The target is the biotin/lipoyl attachment domain-containing protein from Halobacteria.

Target sequence: MAGNDHLEINTADVWPEDTDENEGVVSNWFTSEGSQVEEGDTLCEIQVEKVSVDVPAPAAGTVHEIVCAEDDEFERGDILAVLEAA

Starting nanobody, numbered sequentially along the chain: QVQLVESGGGLVQPGGSLRLSCAASGFTLSRRVMSWVRQAPGEGFEWVSSILPSGETFDGDSAKGRFTTSRDDAKNTLYLQMSNLQPEDTGVYYCATGSRSSLGSENASWGQGTQVTVSS

Here is the predicted structure of the unmutated complex.
């Protein structure tokens, strides 16, 4: 009820530059569904080719739904999670 | 190539019902947050509702109690069931990728819209 904005954690927003690769995998989650996070907190780490990317929270809020779990593969533009922003 | 095509709009009397459809291609709807957005003549865009990958829905104030958002994953199609339509619901209805806050983003994909006109 608190403003109810449900932000995508979209892989396109963090995709490494200078790669033709369109697939990645989730290496680790550092948060879980129901966790409170602050803007900039690292939510998870993904791997694209040989690049590890830390994925930050775009705003303070609650991790509402994890869409790609650890070891899940995804394509560029898939979302990893939904964040409920306060 | 990502494409969203809305349909099902038309002219309806006050109190009437319509079901809008949004057929998606080039991506899987159930892997994204999807939204319905509308624009009344001479107004800005108004967020109507969103549906999450889980199927959970969130409605804007104008939609609560009257509109229902759903998804048919086998057809890759998003729906908006509208009931008890009133003249102030007149406008162009769009489906878009993303949440309410991402409506102005360059990364959002939008359909071309479908016209809904509620007039006595």

All structures and binding outcomes here are computational estimates, and none has been measured.

## R31K

What happens when R31 in the binder's CDR1 becomes lysine? Predicted affinity rises, and R31K is carried forward. Arginine only grazes target C68, D78 and I79, and lysine just brushes the last two. The benefit may be indirect, since neighboring binder R32 now packs against target E8.

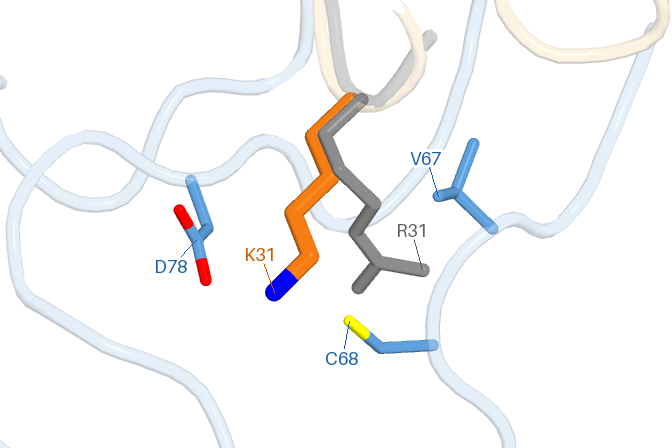
R31K, with the old side chain in gray, the new one in orange, and target V67, C68 and D78 in blue. Only one of the repeated predictions is pictured each time, with dashes for its possible hydrogen bonds; the description keeps to bonds found in a majority of the models.

## S99W

How does a bulky ring fare in CDR3, with S99W? Predicted affinity is about the same, so serine stays. Serine hydrogen-bonds to target D5 and rests against H6 and L7, whereas tryptophan only skims H6. Binder S102 picks up hydrogen bonds to target D5, which may offset the loss.

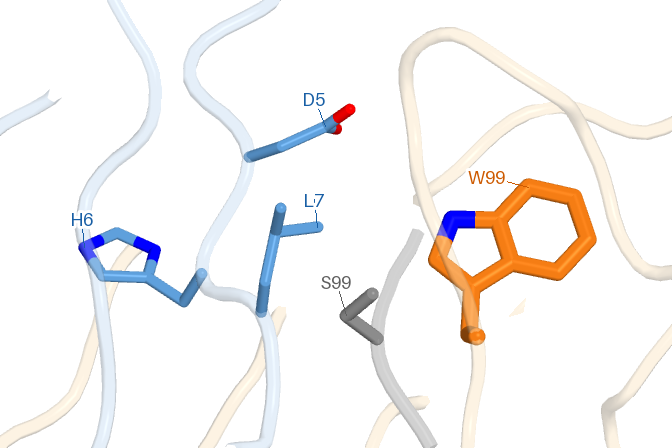
S99W beside target D5, H6 and L7.

## E56H

Can histidine stand in for glutamate in CDR2? With E56H, predicted affinity falls sharply. Binder E56 hydrogen-bonds to target H64, while the new histidine hardly reaches it. Losing that bond is the likely cost.

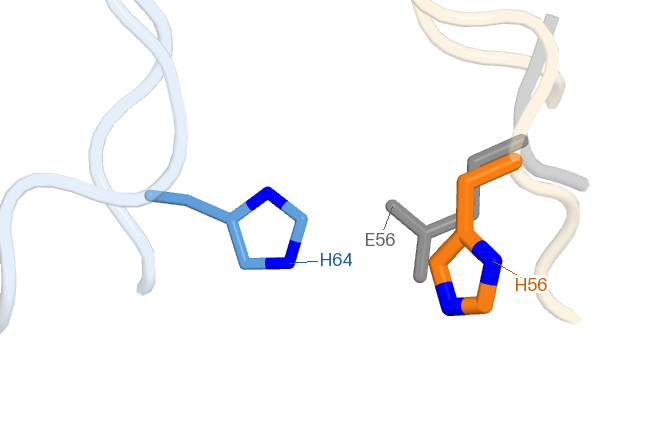
E56H next to target H64.

## S30R

What does S30R, an added positive charge in CDR1, do? Predicted affinity is higher, and this mutant becomes the best design so far. Neither serine nor arginine makes a lasting target contact here. Next door, however, binder K31 gains packing against target D78 and a backbone-to-backbone hydrogen bond with I79, so the substitution may help by changing how the loop sits.

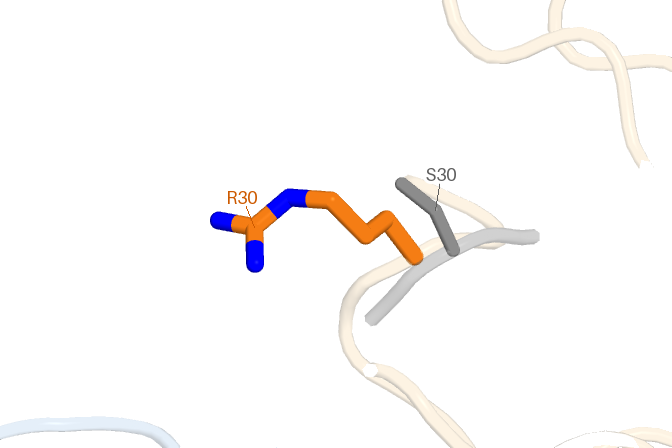
S30R, with no target residue near enough to be drawn.

## F58Y

Does adding a hydroxyl to CDR2 through F58Y matter? Predicted affinity hardly moves, and phenylalanine is retained. Both rings lie against target H6, and tyrosine adds a hydrogen bond to target H64. Meanwhile binder S101 loses its backbone hydrogen bond to target D5, perhaps canceling the gain.

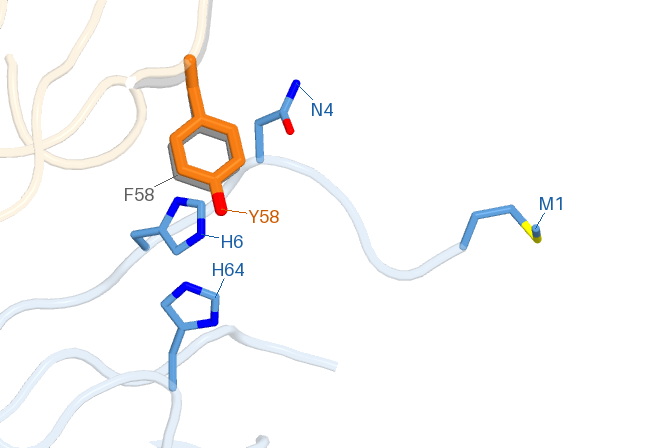
F58Y with target M1, N4, H6 and H64.

## K31R and R32K

What if two basic CDR1 residues trade places, through K31R and R32K? Predicted affinity is far lower. The new R31 forms a salt bridge with target D78, but K32 gives up arginine's salt bridge and packing with target E8 and bonds to the backbone of G77 instead. Binder V33 also loses its backbone hydrogen bond to target E8. Disruption there is a plausible cause, though this mutant cannot separate the two substitutions.

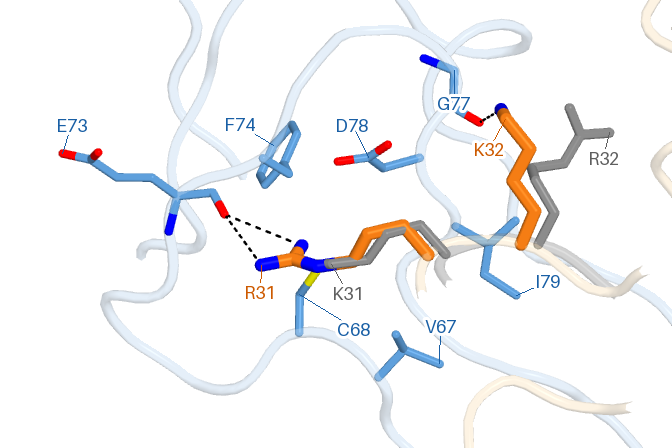
K31R and R32K near target E73, G77, D78 and I79.

## L52Q and S99E

How do L52Q in CDR2 and S99E in CDR3 work together? Predicted affinity falls steeply. In the best design so far, L52 packs against target H6 and V82, and S99 hydrogen-bonds to the backbone of target H6. The mutant cannot be placed reliably on the target, so there are no new contacts to explain the fall or assign it to either substitution.

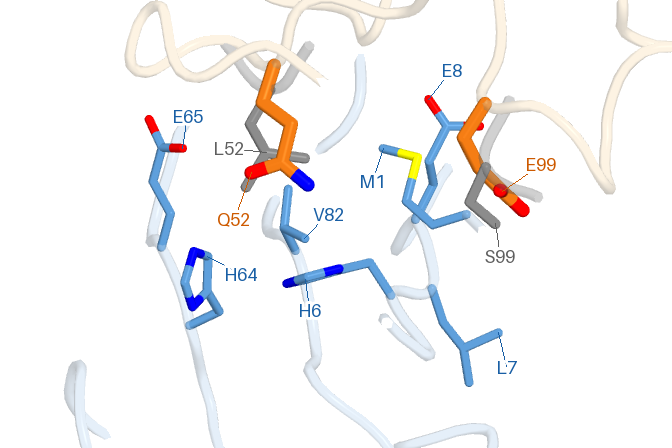
L52Q and S99E, with target residues including H6, E8 and V82.

## S101L

What comes of making CDR3 more hydrophobic with S101L? Predicted affinity is essentially unchanged, and the substitution is not kept. Serine's hydrogen bonds to target D5 give way to leucine packing on the same residue, while binder S99 gains packing against target H6. Those particular hydrogen bonds appear replaceable.

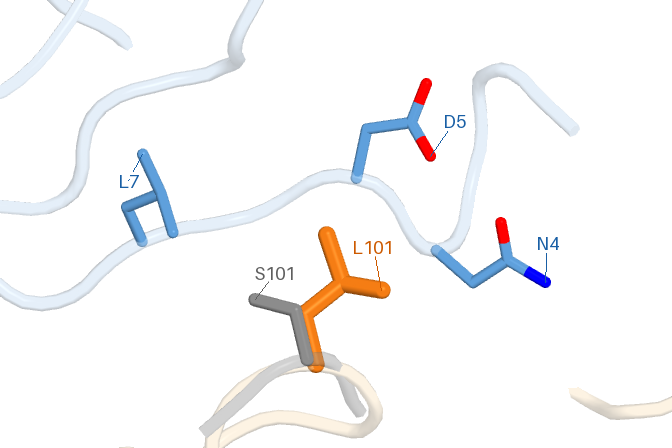
S101L alongside target N4, D5 and L7.

## L52F

Is there room for an aromatic ring in CDR2, with L52F? Predicted affinity holds level, so leucine remains. Phenylalanine keeps leucine's contacts with target H6 and V82 and also reaches H64. The ring seems to fit, but its extra packing may be balanced by losses elsewhere, including the hydrogen bonds from binder S101 to target D5.

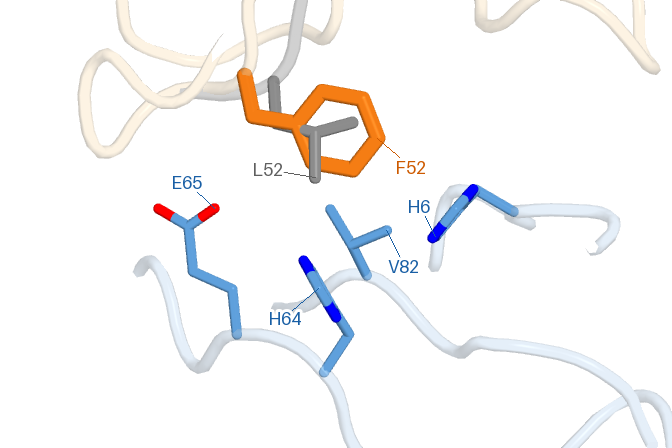
L52F among target H6, H64, E65 and V82.

## R32N

What does a shorter, neutral side chain do in CDR1? R32N lowers predicted affinity. Arginine packs against target E8 and forms a salt bridge with it, while asparagine merely grazes target I79. Binder K31 and V33 also lose their backbone hydrogen bonds to the target, suggesting that arginine both pairs with a charge and helps position its neighbors.

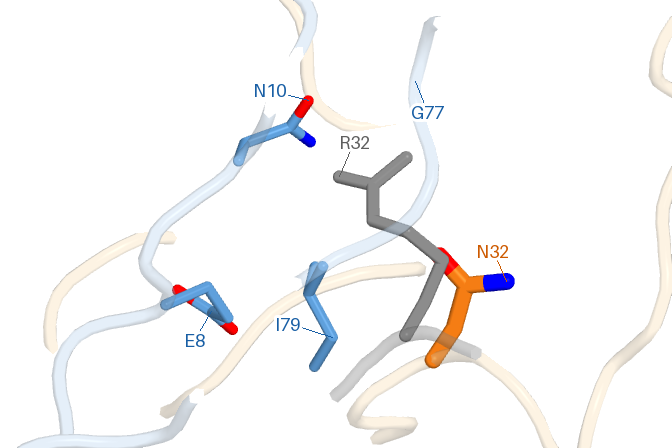
R32N with target E8, N10, G77 and I79.

## V33E

How does the interface respond to V33E in CDR1? Predicted affinity is much lower. Valine packs against target E8 and makes a backbone hydrogen bond to it. Glutamate finds a hydrogen bond to target H6, but brings a negative charge close to E8, and the salt bridge from binder R32 disappears. Repulsion and the lost bridge probably outweigh the new bond.

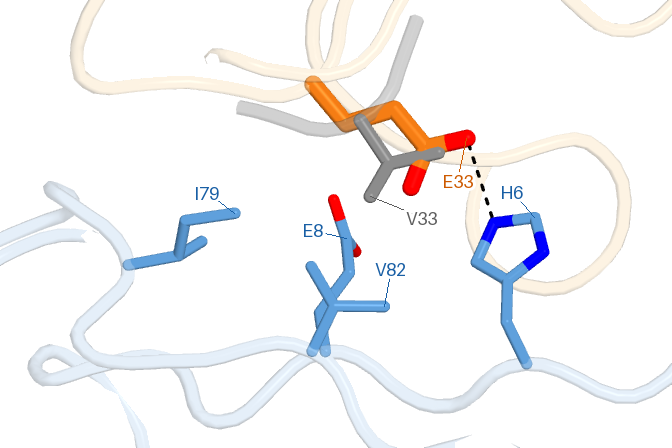
V33E near target H6, E8, I79 and V82.

## S54P

What follows when S54P puts a proline into CDR2? There is a large fall in predicted affinity. Serine hydrogen-bonds to target E65 through both its backbone and its side chain, while proline only rests against it. Proline has neither a backbone NH nor a hydroxyl to offer a carboxylate, which likely explains the result.

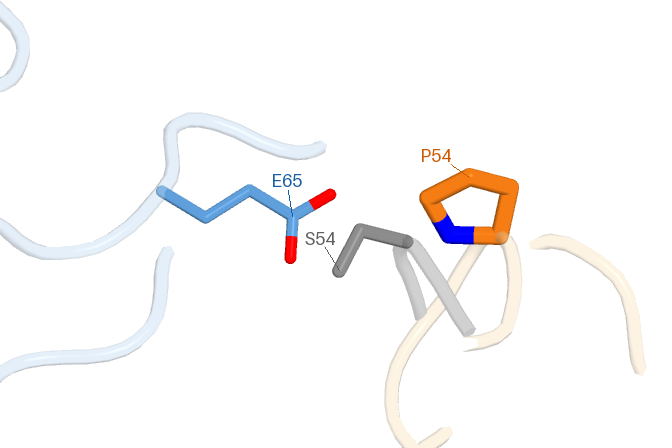
S54P beside target E65.

## R100W

How does tryptophan compare with arginine in CDR3? With R100W, predicted affinity falls. Arginine lightly brushes target M1, G3, N4 and D5, and tryptophan settles against D5. Over in CDR1, binder K31 loses its packing on target D78 and its backbone bond to I79, so accommodating the ring may disturb the fit elsewhere.

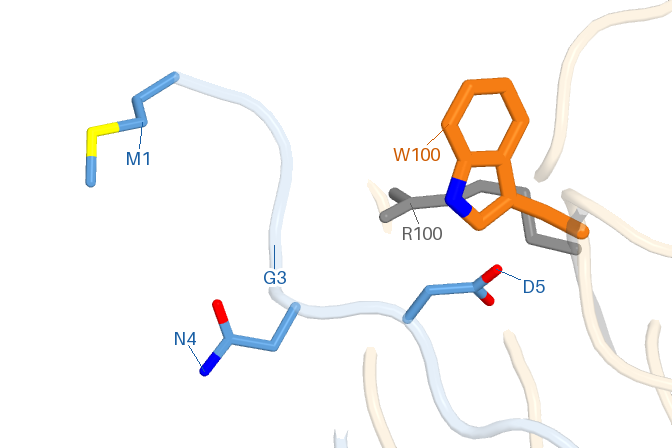
R100W with target M1, G3, N4 and D5.

## F58L and D59S

What about two adjacent CDR2 substitutions, F58L and D59S? Predicted affinity stays about where it was, and the pair is set aside. Leucine packs against target H6 as phenylalanine does, and binder position 59 has no consistent target contact with either side chain. The contact with H6 apparently does not require an aromatic ring.

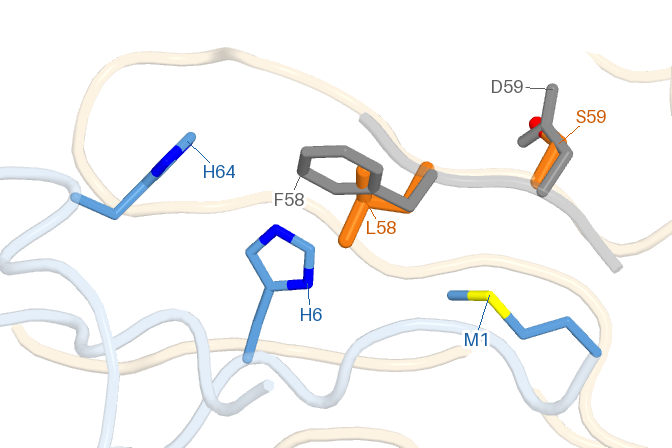
F58L and D59S, shown with target M1, H6 and H64.

## V33H

Can CDR1 take a histidine, with V33H? Predicted affinity falls a long way. Valine supplies packing and a backbone hydrogen bond at target E8, but the mutant has no dependable modelled placement to compare with it. A larger polar side chain may fit poorly here, though no contacts confirm this.

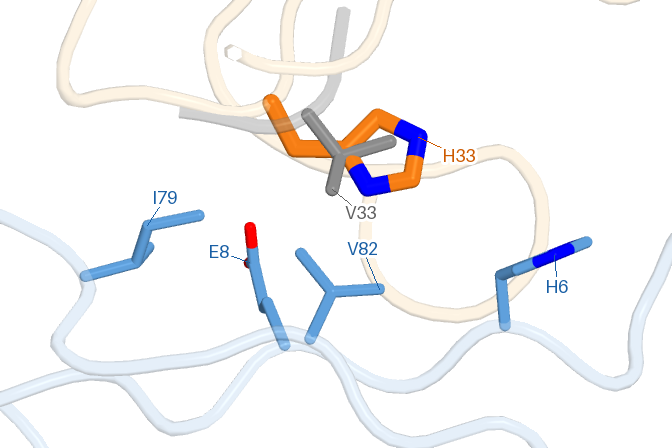
V33H with target H6, E8, I79 and V82.

## E56L

Does a hydrophobic side chain suit position 56 of CDR2? E56L leaves predicted affinity far lower. Like histidine before it, leucine loses the hydrogen bond to target H64 and makes only glancing contact. Two very different replacements share the same loss, which strengthens the case that this bond matters.

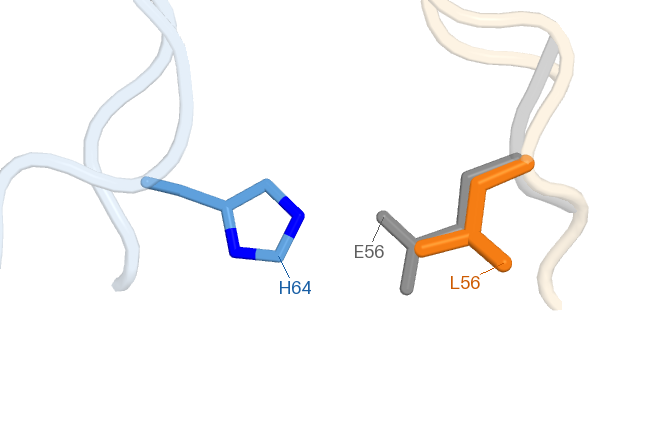
E56L next to target H64.

## R32H

How does R32H play out in CDR1? Predicted affinity is sharply lower. Histidine loses arginine's salt bridge to target E8 and only skims G77, D78 and I79, and binder V33 loses its backbone bond to target E8. As with R32N, binder S99 gains hydrogen bonds to that glutamate, but they seem a poor substitute.

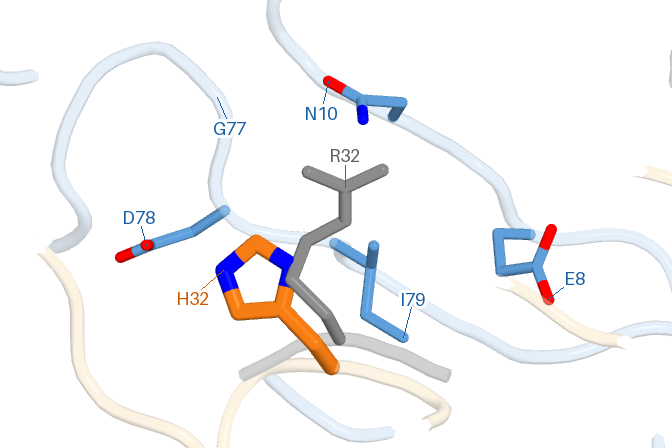
R32H near target E8, G77, D78 and I79.

## F58L and S99T

What happens when F58L in CDR2 is paired with S99T in CDR3? Predicted affinity rises, and both substitutions join the best design so far. Leucine maintains the packing on target H6. Threonine keeps serine's hydrogen bond to the H6 backbone and, with its extra methyl group, adds packing against target H6 and L7. The gain comes even though binder L52 loses its packing and binder E56 sits near the like charge of target E65. Since F58L made little difference alongside D59S, S99T is the likelier contributor, but it is never tested alone.

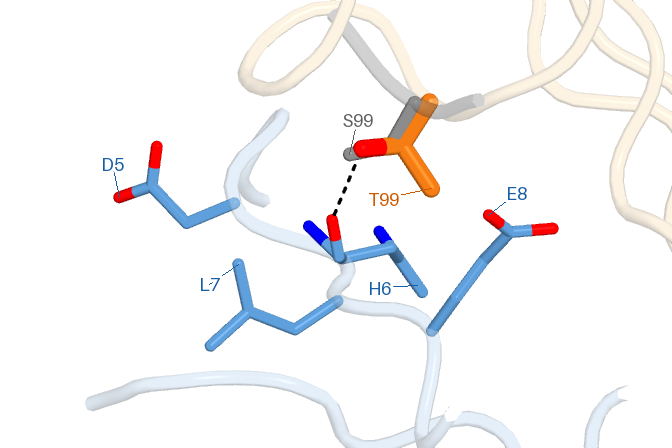
S99T beside target D5, H6, L7 and E8.

## V33L and D59S

What is the effect of combining V33L in CDR1 with D59S in CDR2? Predicted affinity is lower, so neither is kept. Leucine preserves valine's contacts with target E8 and also reaches V82, while binder position 59 still makes no steady contact. Binder T99 loses its packing on target L7, but other contacts are gained. The contacts do not clearly explain the fall, and neither substitution is isolated.

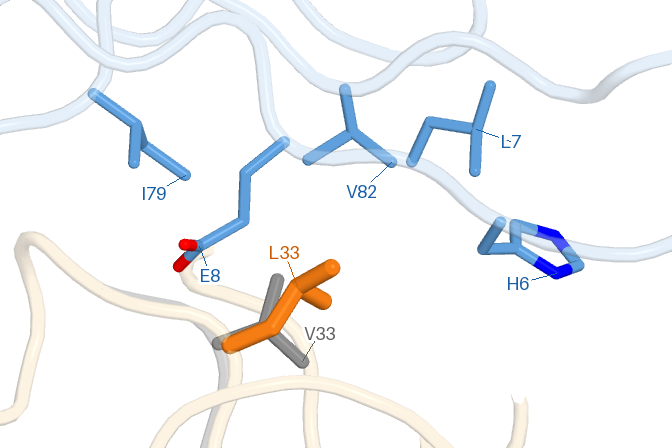
V33L among target H6, L7, E8, I79 and V82.

## What this target wants

The best design overall carries S30R, R31K, F58L and S99T. Its predicted affinity is far higher than that of the starting nanobody, and its interface is modelled with confidence.

Final sequence: QVQLVESGGGLVQPGGSLRLSCAASGFTLRKRVMSWVRQAPGEGFEWVSSILPSGETLDGDSAKGRFTTSRDDAKNTLYLQMSNLQPEDTGVYYCATGTRSSLGSENASWGQGTQVTVSS

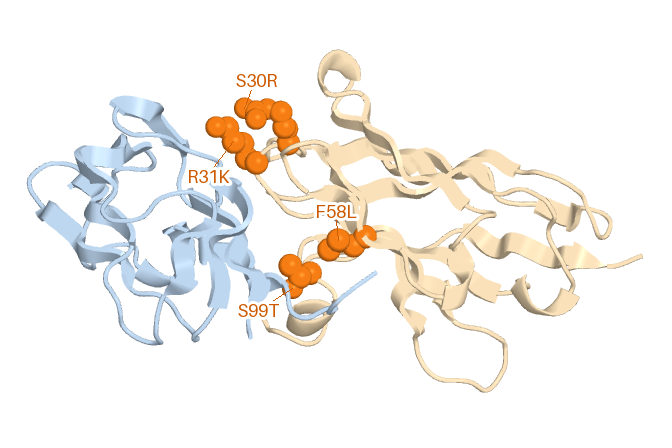
The final complex, with the target in pale blue, the binder in pale orange, and side chains that differ from the start as orange spheres.

The predictions favor a binder that keeps its polar contacts with target E8, H64 and E65. In CDR1, that means arginine at 32 for the salt bridge to target E8, and a compact valine at 33 to pack there and make a backbone hydrogen bond. In CDR2, it means serine at 54 to donate hydrogen bonds to target E65, and glutamate at 56 to pair with target H64.

Around this core, the predictions favor binder R30 and K31, with the lysine lying against target D78 and bonding through its backbone to I79. They also favor binder L58 and T99 together, both packed against target H6. Binder positions 52, 58, 99 and 101 each tolerate a larger, uncharged side chain, though added bulk alone brings no predicted gain.

The changes to avoid are replacing binder R32 or E56, putting proline at 54 or tryptophan at 100, and placing an acidic or bulky residue at 33. In these models, a new contact does not make up for losing the salt bridge to target E8.